A single histidine lies among the hydrophobic, polar and charged residues that an 84-residue minibinder is modelled to cover on its target, a DegV family protein from Chloroflexota. All structures and outcomes below reflect a computed view of the interface, and none is a laboratory measurement.

Target sequence: MLQVRRAIMGRIAIVTDSSANLPAELIEKHGIHVVPLKIAFGERVFRDGVDITPEEFYRMLRETDDPPVTSQPSPGEFEELYACLAPEAEAIVSIHISGGLSGTISSALAAREAMPTLPIHVVDSRTTSIALGFIVLEAAQVAAAGGTLDEVLAKAREMIPKVTIYGVLDTLEYLRRGGRIGRAASLLGSMLRIKPIFYLNDGVVDALEKPRTKARAVRRMVEIMAERVGAEPVRVAVLHADVPDEAERLREEVASRFRCLEEPLVVELTPVLGAHAGPGVLGLAYYAKGQKLAGFGQRA

Starting binder sequence: DDDDDDDDFLLLRIIIQEIFFTIFMQENRFNARIYRKSKNFSPRTLRAYLRVSQERYARTYARYRRRIRRAYRRFRRRRRRRRS

Structure prediction before any mutation:
């Protein structure tokens, strides 16, 4: 809806959701259509990237005793967008946060099913945040260059195993609160001093290592990336939640350490993702442009 | 020592999977409440959503359970090896 009239570029329309963490200028430049996820503080519901700023969000998150709930875009929101795009596009390619993390893809699939005559193709990226954003950007570039539907879909599918994302939380408290009352949340409380390096293992969150300090976890995150990419040209983004100075220092280190095809991006983790990870998160998302995927996810 | 660290890591992985599964379940319950009040879609679309999400929800649930079971089996095997 927000981007429809302006953003149709080429014959293949590219749709994603707000969890892709894409900077607004890249959304506009590439004609990408974004459907916002939602955040609820009690009865107050906000659209991610629309109705709430990151500053407002993290202030509310720190102040609340009752953790927010995230939710997916409605099927109606997808239906409305697809209906608007279909007259102007040969096909729609809709690429979304992992189905293991959110029901967003179920809303998209339901809209597609309700509109069986429209050429809608839904892709589970099996990832989130700017790693999903990288998949979307590559697909959008193929579409803008005049690529066919099959070429756009092939690019998206090719990118899924190439992208990697790591995250280090400042504290596990927000994750524990999100798990509410239960054995898992209680047990996590006994582990609050560990700083795990989180990653996505086949579309769900898992831990790669468990350093004892945030500084060690961040250093290991960079070392693991170096082991996997070697000297290959990369695209990379630094992601953070409410710690821009720490993110900038990490960006500088990454820019000096790797053969970056472009200046590393710095993105602020969208509120819908920050609700679970909490303020103070630092992370890396990257892919190597070539075919070398040394040690990439396959070892884990 | 190193063996205790490995057991703690396996337990951590189990806990992480259970917490993220709980968060995923919470999202589904909240969505049901929101969508009943929404004017953004028809009864036909709601029926499609319920059917599609039931199928995918069951698949996601089974997947989380398999991962949790595998992690727990590894945790128990490592404990038995250290005791012997």
């Amino acid at each position: 809806m927000l981007q429809v009239r302006r953003a149709i570029m080429g014959r293949i329309a590219i749709v994603t959701d707000s969890s892709a963490n894409l900077p607004a200028e890249l959304i506009e430049k590439h004609g990408i259509h974004v459907v916002p996820l939602k955040i609820a503080f009690g009865e107050r519901v906000f659209r991610d990237g629309v109705d709430i700023t990151p500053e407002e969000f993290y202030r509310m998150l720190r102040e609340t005793d009752d953790p927010p709930v995230t939710s997916q875009p409605s099927p109606g929101e997808f239906e409305e967008l697809y209906a608007c795009l279909a007259p102007e596009a040969e096909a729609i390619v809709s690429i979304h946060i992992s189905g293991g993390l959110s029901g967003t893809i179920s809303s998209a699939l339901a809209a597609r099913e309700a509109m069986p005559t429209l050429p809608i193709h839904v892709v589970d990226s099996r990832t989130t945040s700017i790693a999903l954003g990288f998949i979307v950007l590559e697909a959008a570039q193929v579409a803008a260059a005049g690529g066919t539907l099959d070429e756009v879909l092939a690019k998206a599918r090719e990118m899924i195993p190439k992208v990697t994302i790591y995250g280090v939380l400042d504290t596990l408290e927000y994750l524990r609160r999100g798990g509410r009352i239960g054995r898992a949340a209680s047990l996590l409380g006994s582990m609050l001093r560990i700083k795990p390096i989180f990653y996505l293992n086949d579309g769900v969150v898992d831990a790669l290592e468990k350093p004892r300090t945030k500084a060690r976890a961040v250093r290991r995150m960079v070392e693991i990336m170096a082991e996997r990419v070697g000297a290959e040209p990369v695209r990379v983004a630094v992601l953070h939640a409410d710690v821009p100075d720490e993110a900038e220092r990490l960006r500088e280190e990454v820019a000096s350490r790797f053969r970056c095809l472009e200046e590393p991006l710095v993105v602020e983790l969208t509120p819908v993702l920050g609700a679970h990870a909490g303020p103070g998160v630092l992370g890396l998302a990257y892919y190597a442009k070539g075919q070398k995927l040394a040690g990439f996810g396959q070892r884990a | 020592d190193d063996d205790d660290d490995d057991d703690d890591f396996l337990l951590l992985r189990i806990i992480i999977q259970e917490i993220f599964f709980t968060i995923f379940m919470q999202e589904n319950r909240f969505n049901a409440r929101i969508y009943r009040k929404s004017k953004n879609f028809s009864p036909r679309t709601l029926r499609a959503y319920l059917r599609v999400s039931q199928e995918r929800y069951a698949r996601t649930y089974a997947r989380y359970r398999r991962r949790i079971r595998r992690a727990y089996r590894r945790f128990r095997r490592r404990r038995r090896r250290r005791r012997s």

The binder presents two helices joined by a loop. Helix 1 runs from a hydrophobic patch around target M191, past the histidine, H276, to the polar stretch from target T70 to S74. Helix 2 returns along the target helix that carries S106, L109 and E113. Each round is compared with the parent sequence, meaning the best design up to that point.

In round 1, given Q17W, predicted binding to the target rises. Binder Q17, in helix 1, forms a hydrogen bond to the backbone of target V205. Tryptophan keeps that bond and also rests against target D206, while binder R67 gains a hydrogen bond to the backbone of target N201. The indole offers both a donor and a broad face, so it plausibly adds buried surface without giving up the polar contact. Q17W enters the parent sequence.

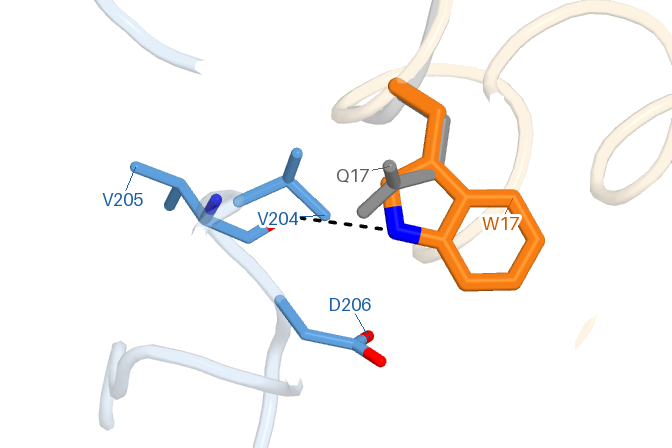
Q17W beside target V204, V205 and D206, with the old side chain in gray, the new one in orange and target residues in blue. In every panel, a dashed line is a polar contact in that particular model; some don't hold up in repeat predictions, and the text doesn't count them.

In round 2, the E27R mutant is predicted to be strongly affinity-reducing. Binder E27, in helix 1, lies against target S71 and S102 and forms hydrogen bonds to S102 and the G103 backbone. Arginine bonds instead to target T70 and the L101 backbone, and the neighbouring binder N31 loses its bond to target S71. A carboxylate can accept hydrogen bonds from hydroxyls and backbone amides, whereas the longer, positive arginine is a donor and probably fits this polar site poorly. The parent sequence is retained.

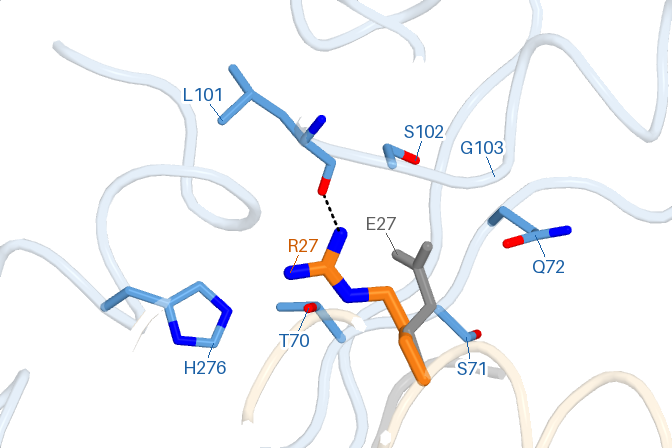
E27R with target T70, S71, Q72, L101, S102, G103 and H276.

Following E27D+R29D+N31D+R33L in round 3, the binder is expected to bind less tightly. Aspartate at position 27 keeps the charge but contacts only target T70, apparently too short to reach S102 and G103. Binder D31 preserves the hydrogen bonds to target S71 and Q72. R29D removes a positive charge from the vicinity of target R180, and position 33 has no stable contact with either side chain. The shortened acid is a plausible cause, although the four mutations cannot be separated. None is kept.

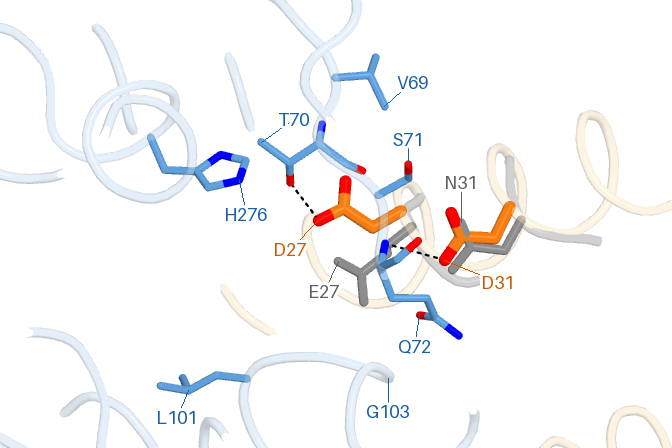
E27D and N31D with target V69, T70, S71, Q72, L101, G103 and H276.

The I15F+E27Q+Y49I+V52L variant of round 4 is predicted to bind far less tightly than the parent sequence. In the parent, binder I15 sits among target A184, L187, L188 and M191, and E27 occupies its polar site. In helix 2, Y49 forms a hydrogen bond to target Q72 and touches P75, S107 and A110, while V52 meets target S106 and L109. The variant cannot be placed reliably on the target, so its contacts are unknown. Added bulk at 15 and 52, the lost charge at 27 or the lost aromatic ring and hydroxyl at 49 could each contribute. The set is discarded.

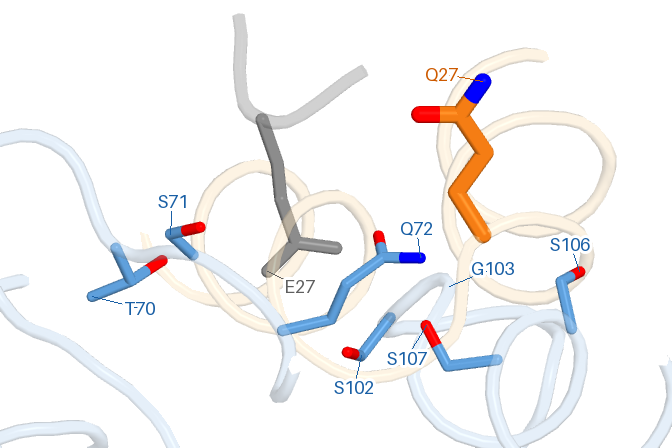
E27Q, with the variant overlaid on the parent's pose, near target T70, S71, Q72, S102, G103, S106 and S107.

Introducing W17Y in round 5 is predicted to leave binding about level. Tyrosine still lies against target D206 and forms a hydrogen bond to it, replacing the bond to the V205 backbone. A few contacts elsewhere on helix 1 lapse. Either aromatic donor therefore seems to suit this position, and the parent sequence keeps W17.

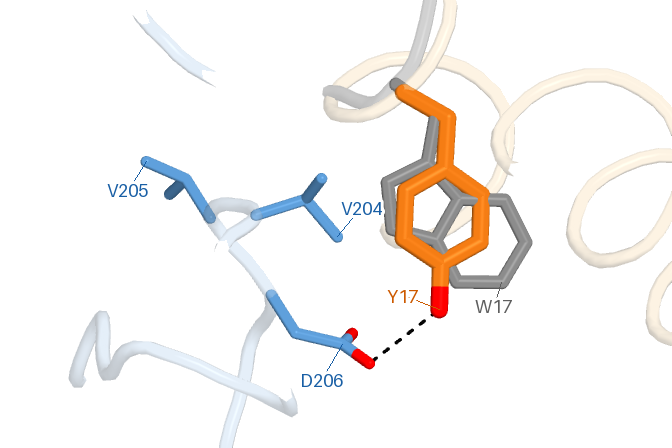
W17Y next to target V204, V205 and D206.

In round 6, with Q26M, modelled binding rises. Binder Q26, in helix 1, forms a hydrogen bond to the backbone of target G178, whereas methionine leans against target R180. Binder I19 gains contact with target I181, and binder L11 and I15 lose some of their hydrophobic contacts. A nonpolar side chain along this target loop may be worth more than a hydrogen bond that must compete with water. Q26M is carried forward.

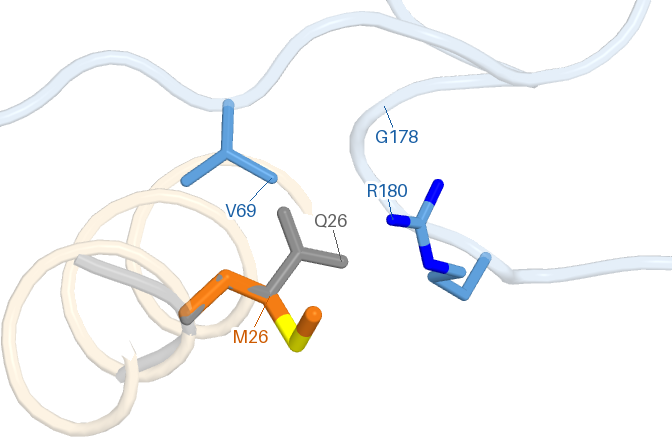
Q26M with target V69, G178 and R180.

Round 7 tests R33H, which is classed as strongly affinity-reducing in the prediction. Binder R33, in helix 1, makes no persistent contact with the target, yet the histidine variant has no dependable docked position. The contacts do not explain this result. An effect on the binder's own helix is possible but unproven, and the variant carrying leucine here in round 3 still docks. R33 stays.

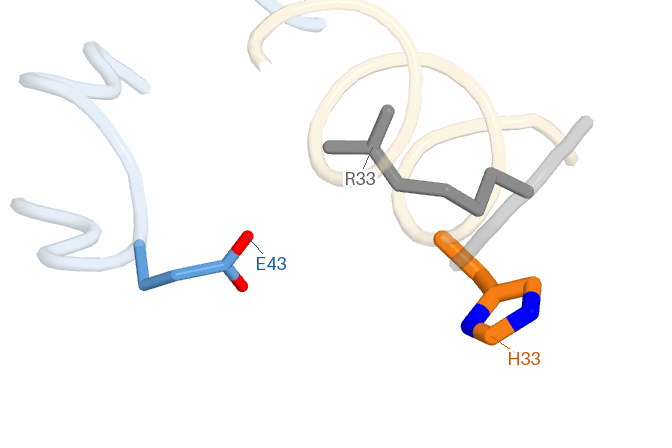
R33H, with the variant overlaid on the parent's pose, near target E43.

After D6E+R13D+M26I+T60F in round 8, the binder is expected to bind much less tightly. Binder R13, in helix 1, forms a salt bridge with target D206. Aspartate puts a like charge beside that acid and pairs with target K210, which loses its bridge to binder D5. Binder F9 also loses contact with target A207 and L208. Position 6 stays off the interface, I26 still touches target R180, and F60 in helix 2 turns a marginal contact into packing with target G99, G100 and V204. The charge reversal is the likeliest cause, but it is not tested alone. The parent sequence is unchanged.

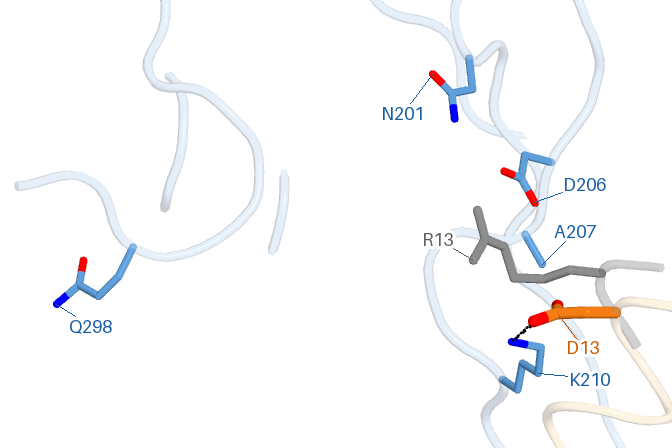
R13D with target N201, D206, A207, K210 and Q298.

The F30Y variant of round 9 is computed to bind about as tightly as the parent sequence. Binder F30, in helix 1, covers target A40, V69 and S71, and tyrosine keeps the contacts with V69 and S71. Its hydroxyl finds no target partner, although binder E27 gains a hydrogen bond to target T70. The ring appears to be what matters here, and F30 remains.

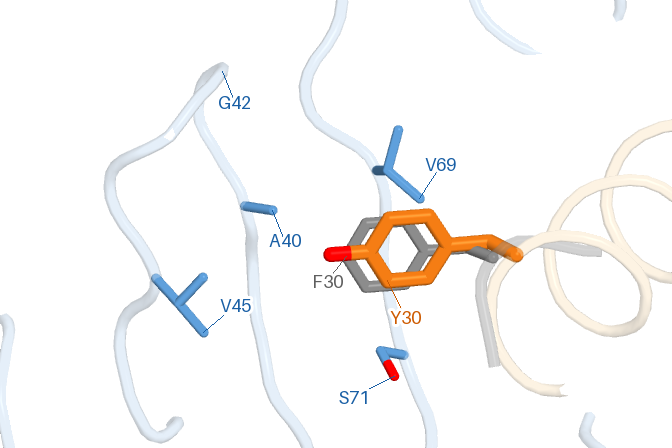
F30Y among target A40, G42, V45, V69 and S71.

Introducing I23Y in round 10 is predicted to lower binding sharply. Binder I23, in helix 1, fits against target G178 and H276. Tyrosine keeps both contacts and adds packing and a backbone hydrogen bond with target L175. However, binder L12, I19 and T22 lose their contacts with target I194, I181 and G179, respectively. The larger ring may shift the helix, a cost that its own new contacts and a few gains elsewhere do not repay. I23 is retained.

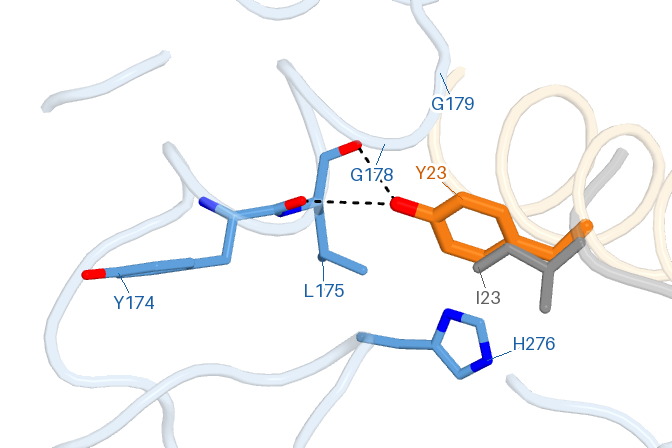
I23Y with target Y174, L175, G178, G179 and H276.

In round 11, given T22I, predicted binding stays about level. Threonine and isoleucine at this helix 1 position both touch target G179, and contacts elsewhere along the helix are gained and lost in similar measure. The threonine hydroxyl seems dispensable, and extra nonpolar bulk brings no evident benefit. The mutation is not adopted.

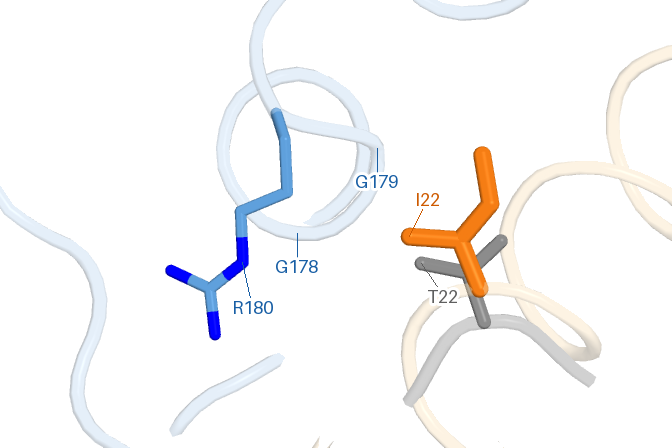
T22I beside target G178, G179 and R180.

The L10F mutant of round 12 is predicted to be affinity-reducing. Neither side chain at this helix 1 position holds a stable contact with the target. In helix 2, binder R44 gains contact with target A114, while binder R63 loses its salt bridge to target D202 and approaches the like charge of target R126. That shift may account for the decline, but local contacts do not show how L10F produces it. L10 stays.

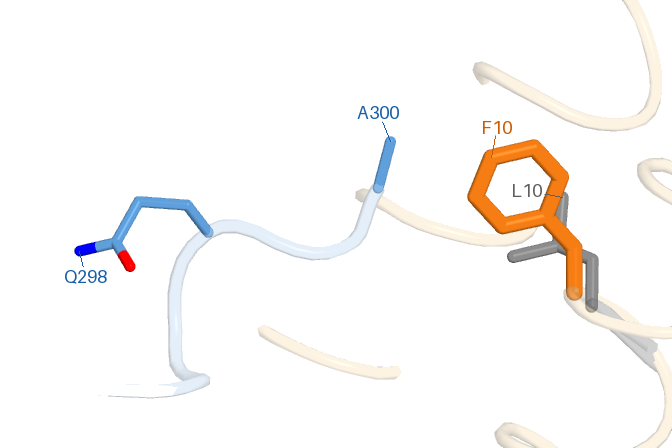
L10F near target Q298 and A300.

Following F9M+T22S+Y35F+F41Q in round 13, the binder is expected to bind more tightly. Binder M9 covers the same target stretch as phenylalanine, A207 to K210, and S22 only grazes target G179. Binder F35 gives up the tyrosine's hydrogen bonds to the target backbone at Q72 and S74 but lies against Q72, S74 and P75. In the binder loop, Q41 keeps contact with target P75 and adds a hydrogen bond to the G76 backbone. Binder E27 also trades its bond to target S102 for one to T70. The flexible methionine and the new loop bond are plausible contributors, though no single mutation can be credited. All four enter the parent sequence.

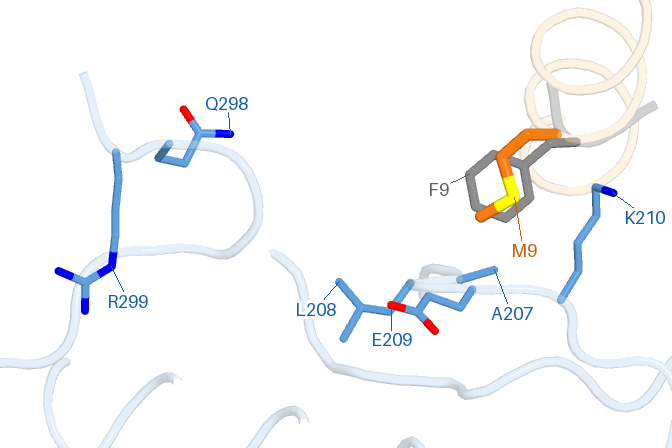
F9M with target A207, L208, E209, K210, Q298 and R299.

The M26L variant of round 14 is predicted to bind about as tightly as the parent sequence. Binder M26 now rests on target G179, and leucine touches the adjacent R180 instead. This is consistent with a position that favours a nonpolar side chain without demanding a particular shape. M26 is kept.

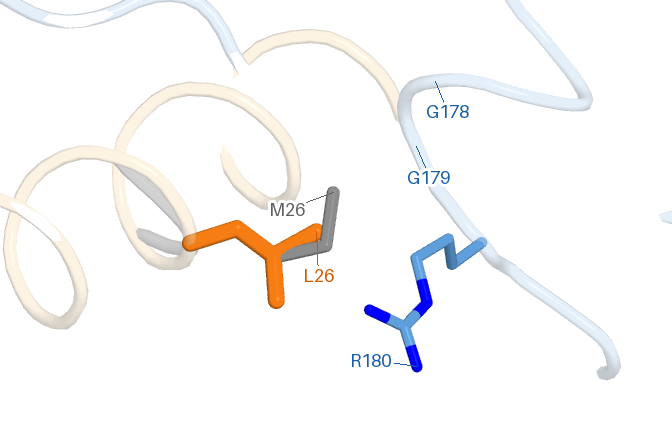
M26L beside target G178, G179 and R180.

Introducing L12Y+W17N+E18I+R56D in round 15 is predicted to lower binding greatly. Binder L12 lies among target M191, I194, P196 and A207. Tyrosine exchanges A207 for target L172 and adds hydrogen bonds to the M191 and I194 backbones, while binder I18 gains contact with target I181. Binder N17, however, loses the tryptophan's hold on target V205 and D206. In helix 2, R56D gives up a salt bridge to target D124 and packing with I105 and L109, leaving a hydrogen bond to S106. The losses at 17 and 56 probably outweigh the gains, although their shares are unresolved. The variant is dropped.

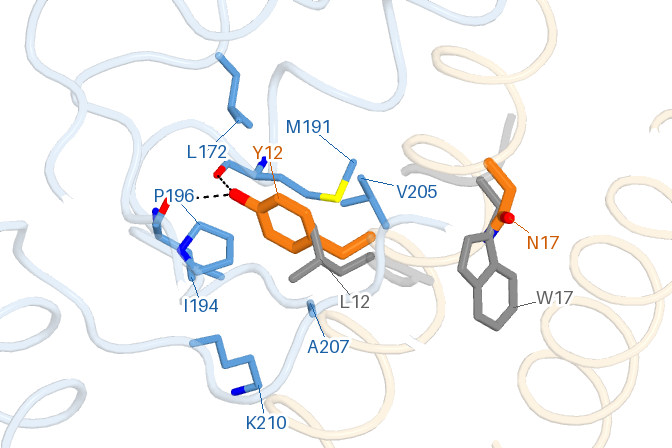
L12Y and W17N with target L172, M191, I194, P196, V205, A207 and K210.

The best design overall is the round 13 sequence, which carries F9M+Q17W+T22S+Q26M+Y35F+F41Q. It is predicted to bind far more tightly than the starting binder, and its interface is modelled with confidence.

Final binder sequence: DDDDDDDDMLLLRIIIWEIFFSIFMMENRFNARIFRKSKNQSPRTLRAYLRVSQERYARTYARYRRRIRRAYRRFRRRRRRRRS

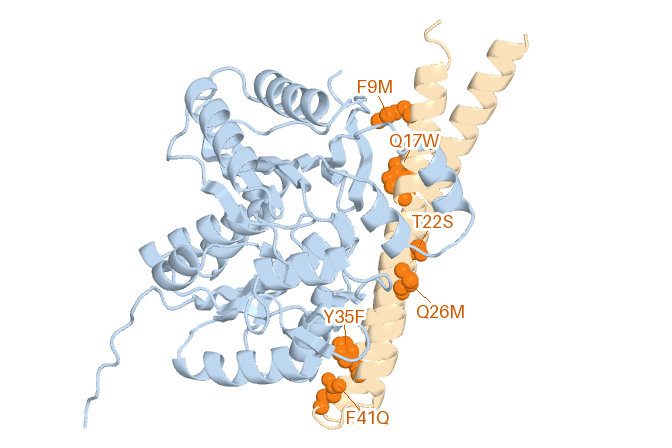
The final complex, with the target in pale blue, the binder in pale orange and the side chains that differ from the start as orange spheres.

The predictions favour a binder with a continuous nonpolar face on helix 1. Binder positions 9, 12, 15, 16, 19 and 20 cover the target surface around L175, L188, M191, F198, V205 and A207. Position 17 favours an aromatic hydrogen-bond donor beside target V205 and D206, position 23 a compact aliphatic residue against G178 and H276, and position 26 methionine or leucine along G179 and R180. Position 30 accepts either phenylalanine or tyrosine, and position 22 appears tolerant.

The favoured polar anchors are binder E27, which ends up bonded to target T70 and H276, and binder N31 and Y49, which bond to target Q72. Binder R13, R51 and R56 pair with target D206, E113 and D124, although these salt bridges, like N31 and Y49, are not tested individually. The predictions argue against arginine at 27, tyrosine at 23 and, less directly, a shortened or neutral residue at 27 or acids at 13 and 56. They also disfavour histidine at 33 and phenylalanine at 10, so a position without target contacts cannot be assumed free to change.